# Mutational analysis of a minibinder against a DUF4189 protein

A tyrosine on a helix of the target, a DUF4189 domain-containing protein from Pseudomonadota, offers a binder both an aromatic ring and a hydrogen-bonding hydroxyl. The starting design against this site is an 87-residue minibinder. All structures and binding effects described here, however plausible, are computed rather than measured.

Target sequence: MKFISILNILPLLYCLSMSAHAEGNCPSGYYPIGGAATAACAPIPGGGSGYGQPTAQDLPAPVWEDRWGAIAFDGPKGILGAADGRRSEQAAKSAALIDCYAKGGGVCQSELIYRNGCAAFTIGDRNYYRGSSAILHQAVAEGLKLCNEKDKNCETYYSACSLPIRIR

Starting binder: DKYGYSIEEIRLLIQRELREIQKYRRENILFFPEFKDTDGDGYYDIVDVYVPNYIRDANGNRVIDYDDVKVYRFRITPDGLELIEEQ

Structure prediction before any mutation:
């Protein structure tokens, strides 16, 4: 299953407005996110820039809008609902719960809510596990690591990103 | 359920409560429940009920406005549902 292709499309509009110099050349204190056609820059936590080039100070500071994601799950039925790219925590929770019920869930519960990052939902034989990170493959690796420490036959059931949107 | 309610019975109780809260006579208020066991006794004691608002698109289709969702918190009691928090 290739959920990664959907994630690579999500920041497309963002990339089009800022693609002139955003590819591989993020300002100090920022790191690249997304794919080649959807590349953007996100702030590095705790990495505020004291070492930026003088030309970086000539540019207006980017303004980012938070984006939320959520995962809802019906454990007995094994049905997962998800949402990403939502403007608020409640919007993400609502959309994930709605998706879970639309897929046939009977008792759906919020299992993960995340902001400006990536999440993974990993299922083992006995339980499920959650990973999160700023980078998708790290969120997936975290979920698998937690599952493998406590469970068996671990598989990533869902993964996605809700990356911030540059509005200026 | 601690008081003998099935999930289906709780859903019917939710619909009744939402009609009273919304004050409009909608027969089918669309809602999405999240059941919770907050005291850990193995029974659900709280249900958070998510009620989306709708808008109509250019073709007249009802679409959910995910930025306008009301949340009602009910306590599950022997006498039905008790609203304890809104939003």
């Amino acid at each position: 299953m290739k959920f990664i292709s959907i994630l690579n499309i999500l920041p497309l509009l963002y990339c089009l407005s800022m693609s002139a110099h955003a590819e591989g050349n993020c300002p100090s204190g920022y790191y690249p996110i997304g794919g080649a056609a959807t590349a953007a820059c996100a702030p590095i936590p705790g990495g505020g820039s004291g070492y930026g080039q003088p030309t970086a100070q000539d540019l207006p500071a980017p303004v980012w809008e938070d984006r939320w994601g959520a995962i809802a799950f019906d454990g007995p039925k094994g049905i997962l609902g998800a949402a990403d790219g939502r403007r608020s925590e409640q919007a993400a929770k609502s959309a994930a719960l709605i998706d879970c019920y639309a897929k046939g869930g009977g008792v759906c519960q919020s299992e993960l809510i995340y902001r400006n990052g990536c999440a993974a939902f990993t299922i083992g034989d006995r339980n499920y596990y959650r990973g999160s990170s700023a980078i998708l493959h790290q969120a997936v690796a975290e979920g698998l690591k937690l599952c493998n420490e406590k469970d068996k036959n671990c598989e990533t059931y869902y993964s996605a990103c809700s990356l911030p949107i540059r509005i200026r | 359920d601690k008081y003998g309610y099935s999930i289906e019975e709780i859903r019917l109780l939710i619909q009744r409560e939402l009609r009273e809260i919304q004050k409009y006579r909608r027969e089918n208020i669309l809602f999405f429940p999240e059941f919770k066991d907050t005291d850990g006794d193995g029974y659900y004691d709280i249900v958070d009920v998510y009620v989306p608002n709708y808008i109509r698109d250019a073709n007249g289709n009802r679409v959910i406005d995910y930025d306008d969702v009301k949340v009602y918190r009910f306590r599950i009691t022997p006498d039905g549902l008790e609203l304890i928090e809104e939003q």

The tyrosine, target Y101, shares its helix with hydrophobic L97 and I98 and with Q90, A91, K93 and S94. The binder's first strand, including residues 32 to 35, meets this helix and the target strand bearing Q109 and S110. Binder Y50, Y66, V69 and V71 cover more of the helix.

## Trial 1: P33->I and Y66->W

With P33->I and Y66->W, the design is predicted to bind far more weakly than the start. Binder P33 rests against target Y101 and hydrogen-bonds to it through the backbone, while loop residue Y66 contacts target R86, A95 and I98. The variant has no reliable pose. Losing proline's rigid ring or enlarging the aromatic side chain could each disturb the fit.

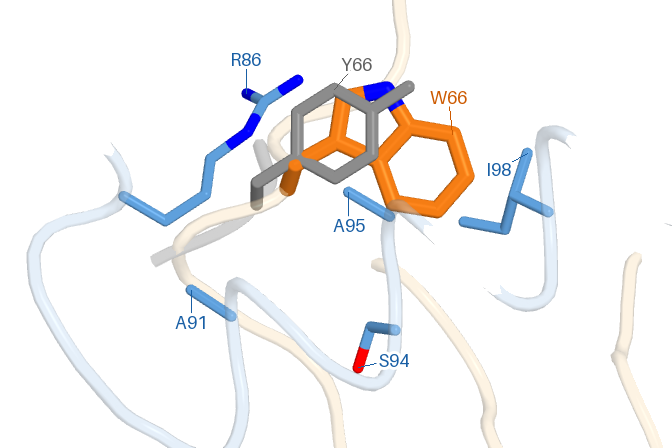
Y66->W overlaid on the earlier pose, with the old side chain gray, the new one orange and target residues, including R86, A95 and I98, blue. Here and below, any dashes link polar atoms that lie close in one sampled model; the description keeps to bonds found in a majority of the models.

## Trial 2: E34->Y and V71->L

Combining E34->Y with V71->L gives much lower predicted affinity. Binder E34 forms a salt bridge with target K93 and hydrogen-bonds to the side chain and backbone of S110; binder V71, in the fifth strand, touches target Q90. The new contacts are uncertain. Tyrosine lacks the carboxylate behind those polar bonds, although the larger leucine may also contribute.

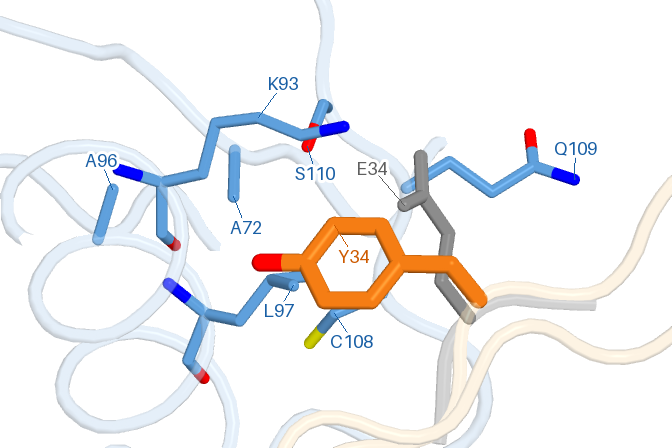
E34->Y overlaid on the earlier pose, near target K93, L97, Q109 and S110.

## Trial 3: R11->E and P33->I

R11->E and P33->I together are predicted to destabilize the complex severely. Binder R11, in the first helix, only grazes target Y101 and G106, and the variant cannot be placed with confidence. The mutation shared with trial 1 casts suspicion on the loss of proline, without excluding the charge reversal.

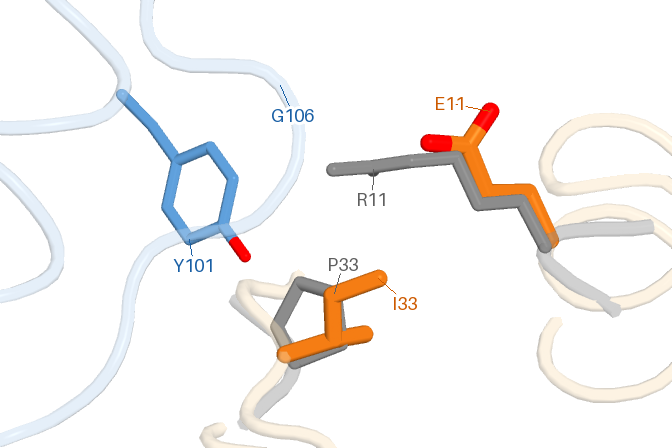
P33->I and R11->E overlaid on the earlier pose, beside target Y101 and G106.

## Trial 4: R11->W and P33->L

After R11->W and P33->L, predicted binding is greatly reduced, and no dependable pose emerges. Leucine, like isoleucine, is hydrophobic but does not constrain the backbone as proline does. That constraint may position the hydrogen bond to target Y101, though P33 is never mutated alone.

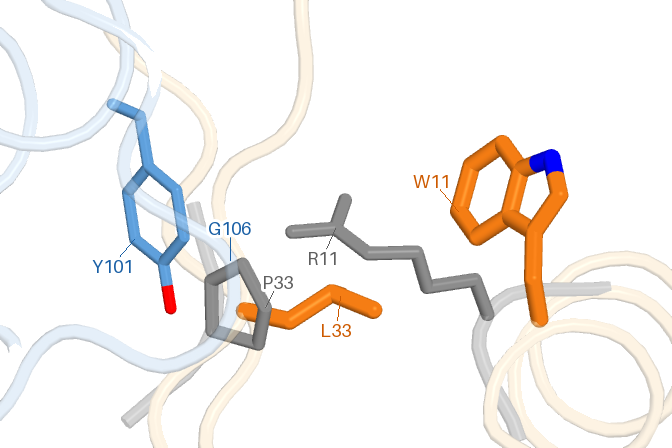
R11->W and P33->L overlaid on the earlier pose, beside target Y101 and G106.

## Trial 5: F32->T and A58->E

The variant carrying F32->T and A58->E is predicted to bind better and becomes the best design so far. Threonine keeps phenylalanine's contacts with target I98 and Y101 and adds L97, while loop position 58 has no lasting contact in either form. Binder D67 now reaches target R87, and binder V69 packs against target Q90, but binder I7, P33 and I64 lose packing contacts. The smaller side chain may let the binder settle differently, although neither mutation is isolated.

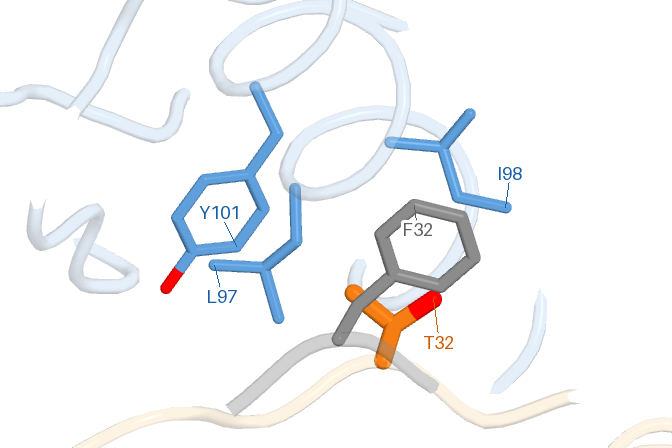
F32->T with target L97, I98 and Y101.

## Trial 6: T32->L and Q87->N

T32->L with Q87->N lowers predicted affinity relative to the new best design. Leucine retains target L97 and I98 but trades Y101 for S94, and binder position 87 only brushes target Q90 either way. Binder E34 gains a salt bridge to target K93 while losing its packing against L97 and Q109. Leucine's bulk may shift the first strand unfavorably.

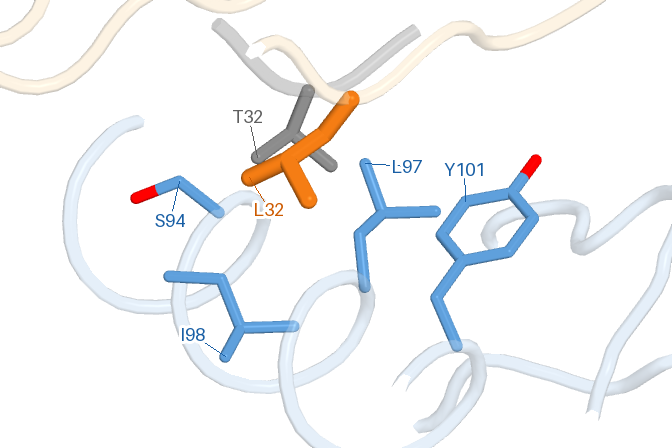
T32->L with target S94, L97, I98 and Y101.

## Trial 7: D1->N and T32->Q

D1->N and T32->Q leave predicted binding essentially unchanged, and neither is kept. Glutamine contacts target L97 and I98 but not Y101, and binder position 1 makes no steady contact before or after. Touching Y101 from position 32 thus seems dispensable, and polarity may matter there more than size alone.

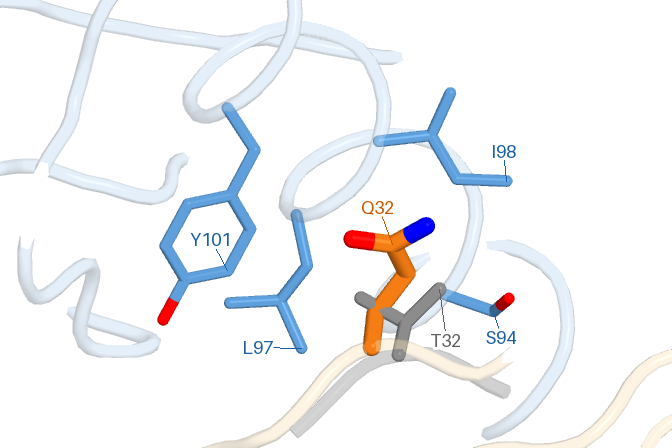
T32->Q with target S94, L97, I98 and Y101.

## Trial 8: R11->Y and F35->L

The design with R11->Y and F35->L is predicted to bind far worse. Binder F35 lies against target V107 and makes a backbone hydrogen bond to Q109, whereas binder R11 has no persistent contact. Leucine may support the strand less well than the aromatic ring does, but the pose is too uncertain to confirm this or to clear R11->Y.

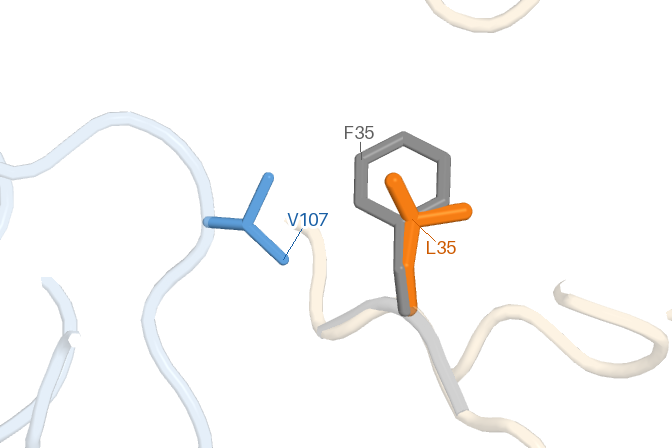
F35->L beside target V107.

## Trial 9: K36->T and V69->L

Introducing K36->T and V69->L sharply reduces predicted binding. Binder K36 only skims target Q109, while V69, in the binder's fifth strand, sits against target Q90 and S94. No reliable pose results. Leucine is longer than valine and less inclined to form strands, and either property could be costly here.

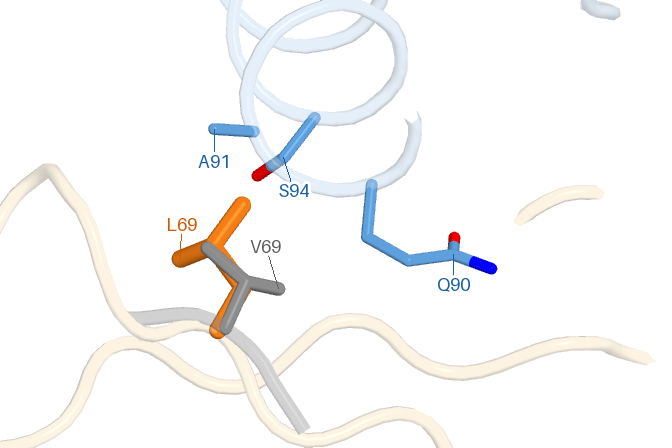
V69->L overlaid on the earlier pose, against target Q90, A91 and S94.

## Trial 10: D67->E and K70->R

With D67->E and K70->R, the design is predicted to bind more tightly, and both mutations are carried forward. Binder loop residue D67 merely rests on target R87. Glutamate keeps that contact and adds a salt bridge to target R86 and a hydrogen bond to the R87 backbone. Its extra methylene plausibly brings the carboxylate within reach. Binder position 70 has no steady contact in either form, though it may contribute indirectly.

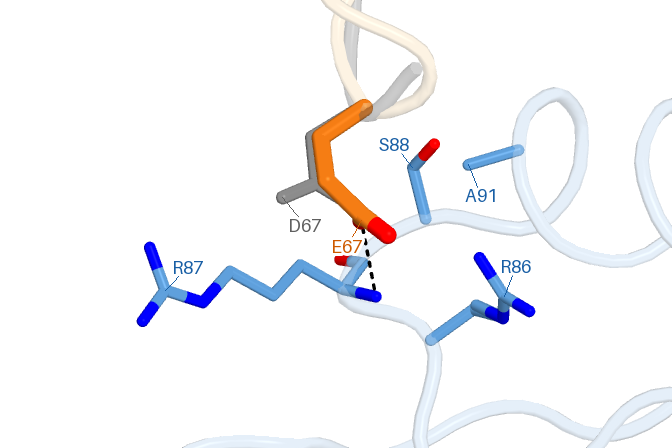
D67->E with target R86, R87, S88 and A91.

## Trial 11: V69->Y and V71->Q

V69->Y and V71->Q are predicted to destabilize the complex greatly. In the best design so far, binder V69 fits against target Q90, A91 and S94, and binder V71 also meets Q90. The variant's placement is unresolved. Tyrosine may crowd the helix, and glutamine removes a compact nonpolar surface.

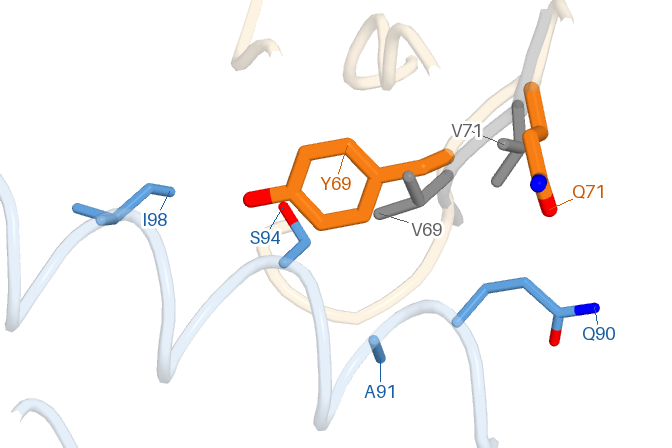
V69->Y and V71->Q overlaid on the earlier pose, near target Q90, A91, S94 and I98.

## Trial 12: E20->D and V69->L

For E20->D with V69->L, predicted affinity is much lower, and the pose is uncertain. Binder E20, in the first helix, makes no sustained target contact. As in trial 9, V69->L has a peripheral partner, which strengthens the inference that leucine fits poorly against target Q90, A91 and S94.

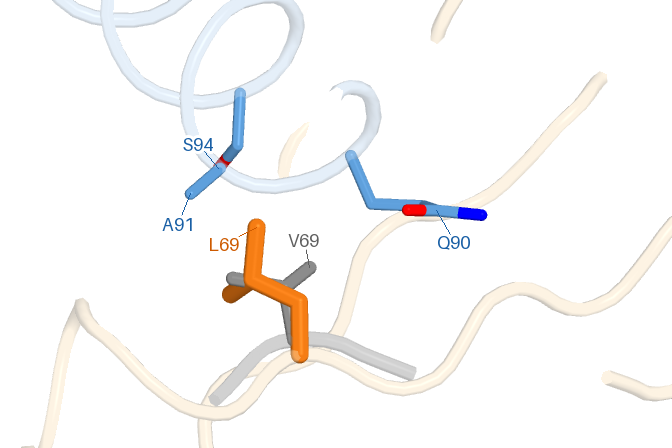
V69->L overlaid on the earlier pose, with target Q90, A91 and S94.

## Trial 13: Y50->E and E67->D

The variant with Y50->E and E67->D is predicted to bind far more weakly. Binder Y50, in the second strand, covers target K93, S94 and L97 and hydrogen-bonds to K93. Glutamate could pair with that lysine but lacks the ring's broad surface, and shortening binder E67 probably forfeits its salt bridge to target R86. Both may contribute, but there is no trustworthy pose to check.

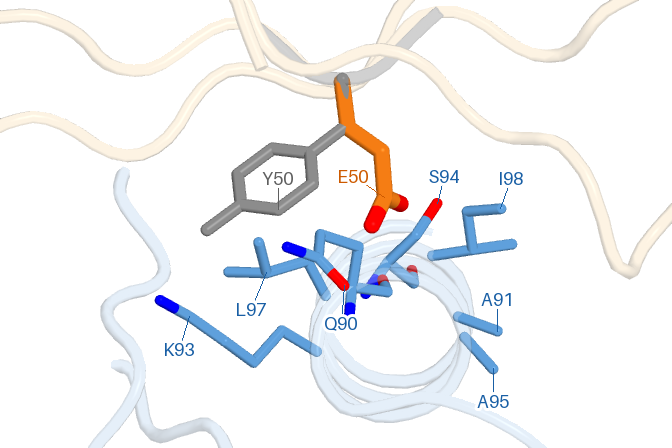
Y50->E overlaid on the earlier pose, near target K93, S94 and L97.

## Trial 14: L12->D and N53->S

L12->D and N53->S improve predicted binding, and this variant becomes the best design so far. Neither binder position, 12 in the first helix or 53 in a loop, steadily touches the target before or after. The only contact change is loss of the hydrogen bond from binder Y50 to target K93, so the contacts do not explain the gain.

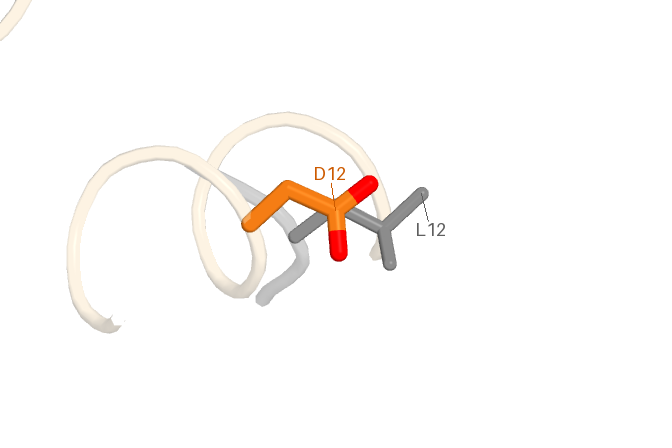
L12->D, with no target residue close enough to be drawn.

## Trial 15: E67->Q and V69->W

Pairing E67->Q with V69->W makes predicted affinity far lower and leaves the pose undetermined. Neutral glutamine cannot form the salt bridge to target R86, and tryptophan is probably too large for valine's place against target Q90, A91 and S94. The two effects cannot be separated.

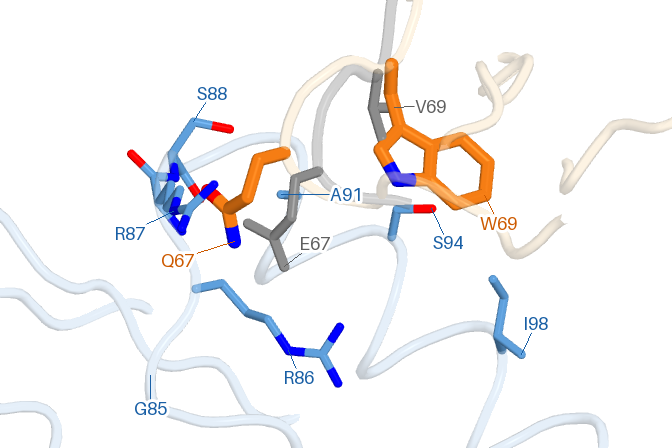
V69->W and E67->Q overlaid on the earlier pose, near target R86, R87, A91 and S94.

## Trial 16: D12->L and E67->D

With the reversions D12->L and E67->D, the design is predicted to bind worse, and neither is kept. Binder D67 still touches target R87 but loses the hydrogen bond to its backbone and the salt bridge to R86. Binder position 12 still lacks a steady contact. The result fits a need for glutamate's reach, although D12->L may share responsibility.

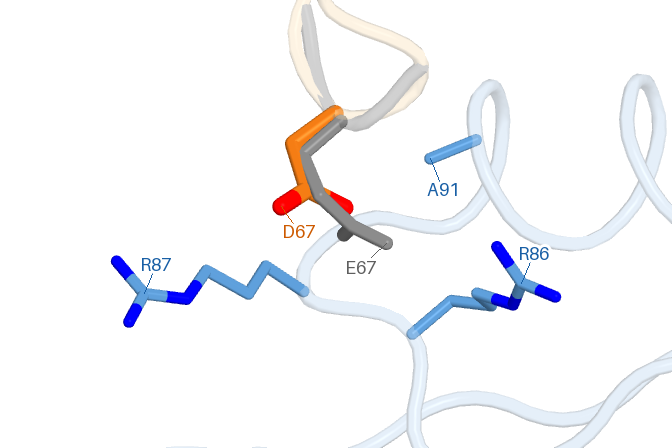
E67->D with target R86, R87 and A91.

## Final design

The best design overall comes from trial 14 and carries L12->D, F32->T, N53->S, A58->E, D67->E and K70->R. It is predicted to bind far better than the start, with a confidently modelled interface.

Final binder: DKYGYSIEEIRDLIQRELREIQKYRRENILFTPEFKDTDGDGYYDIVDVYVPSYIRDENGNRVIDYEDVRVYRFRITPDGLELIEEQ

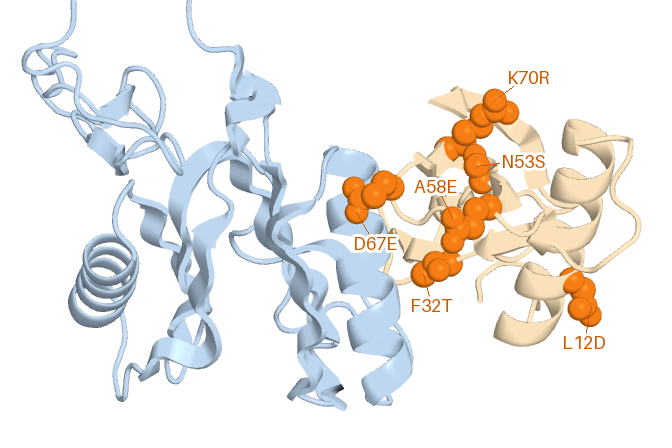
The whole final complex, with the target pale blue, the binder pale orange and side chains that differ from the start as orange spheres.

## What the target wants from a binder

Because mutations come in pairs, preferences at single positions are inferences. In the binder's first strand, the predictions favor a polar residue, threonine or glutamine, at 32 beside target L97 and I98, and proline at 33 with its backbone bonded to target Y101. They also favor glutamate at 34, hydrogen-bonding to target S110, and phenylalanine at 35, where the backbone bonds to target Q109.

Along the target helix, they favor tyrosines at binder positions 50 and 66 and compact valines at 69 and 71. Binder position 67 is best served by an acidic side chain long enough to reach target R86.

The clearest things to avoid are replacing binder P33 and enlarging V69, both of which repeatedly accompany large losses in predicted binding. Removing the carboxylate at 34 or the rings at 35 and 50, or shortening or neutralizing E67, also appears unfavorable.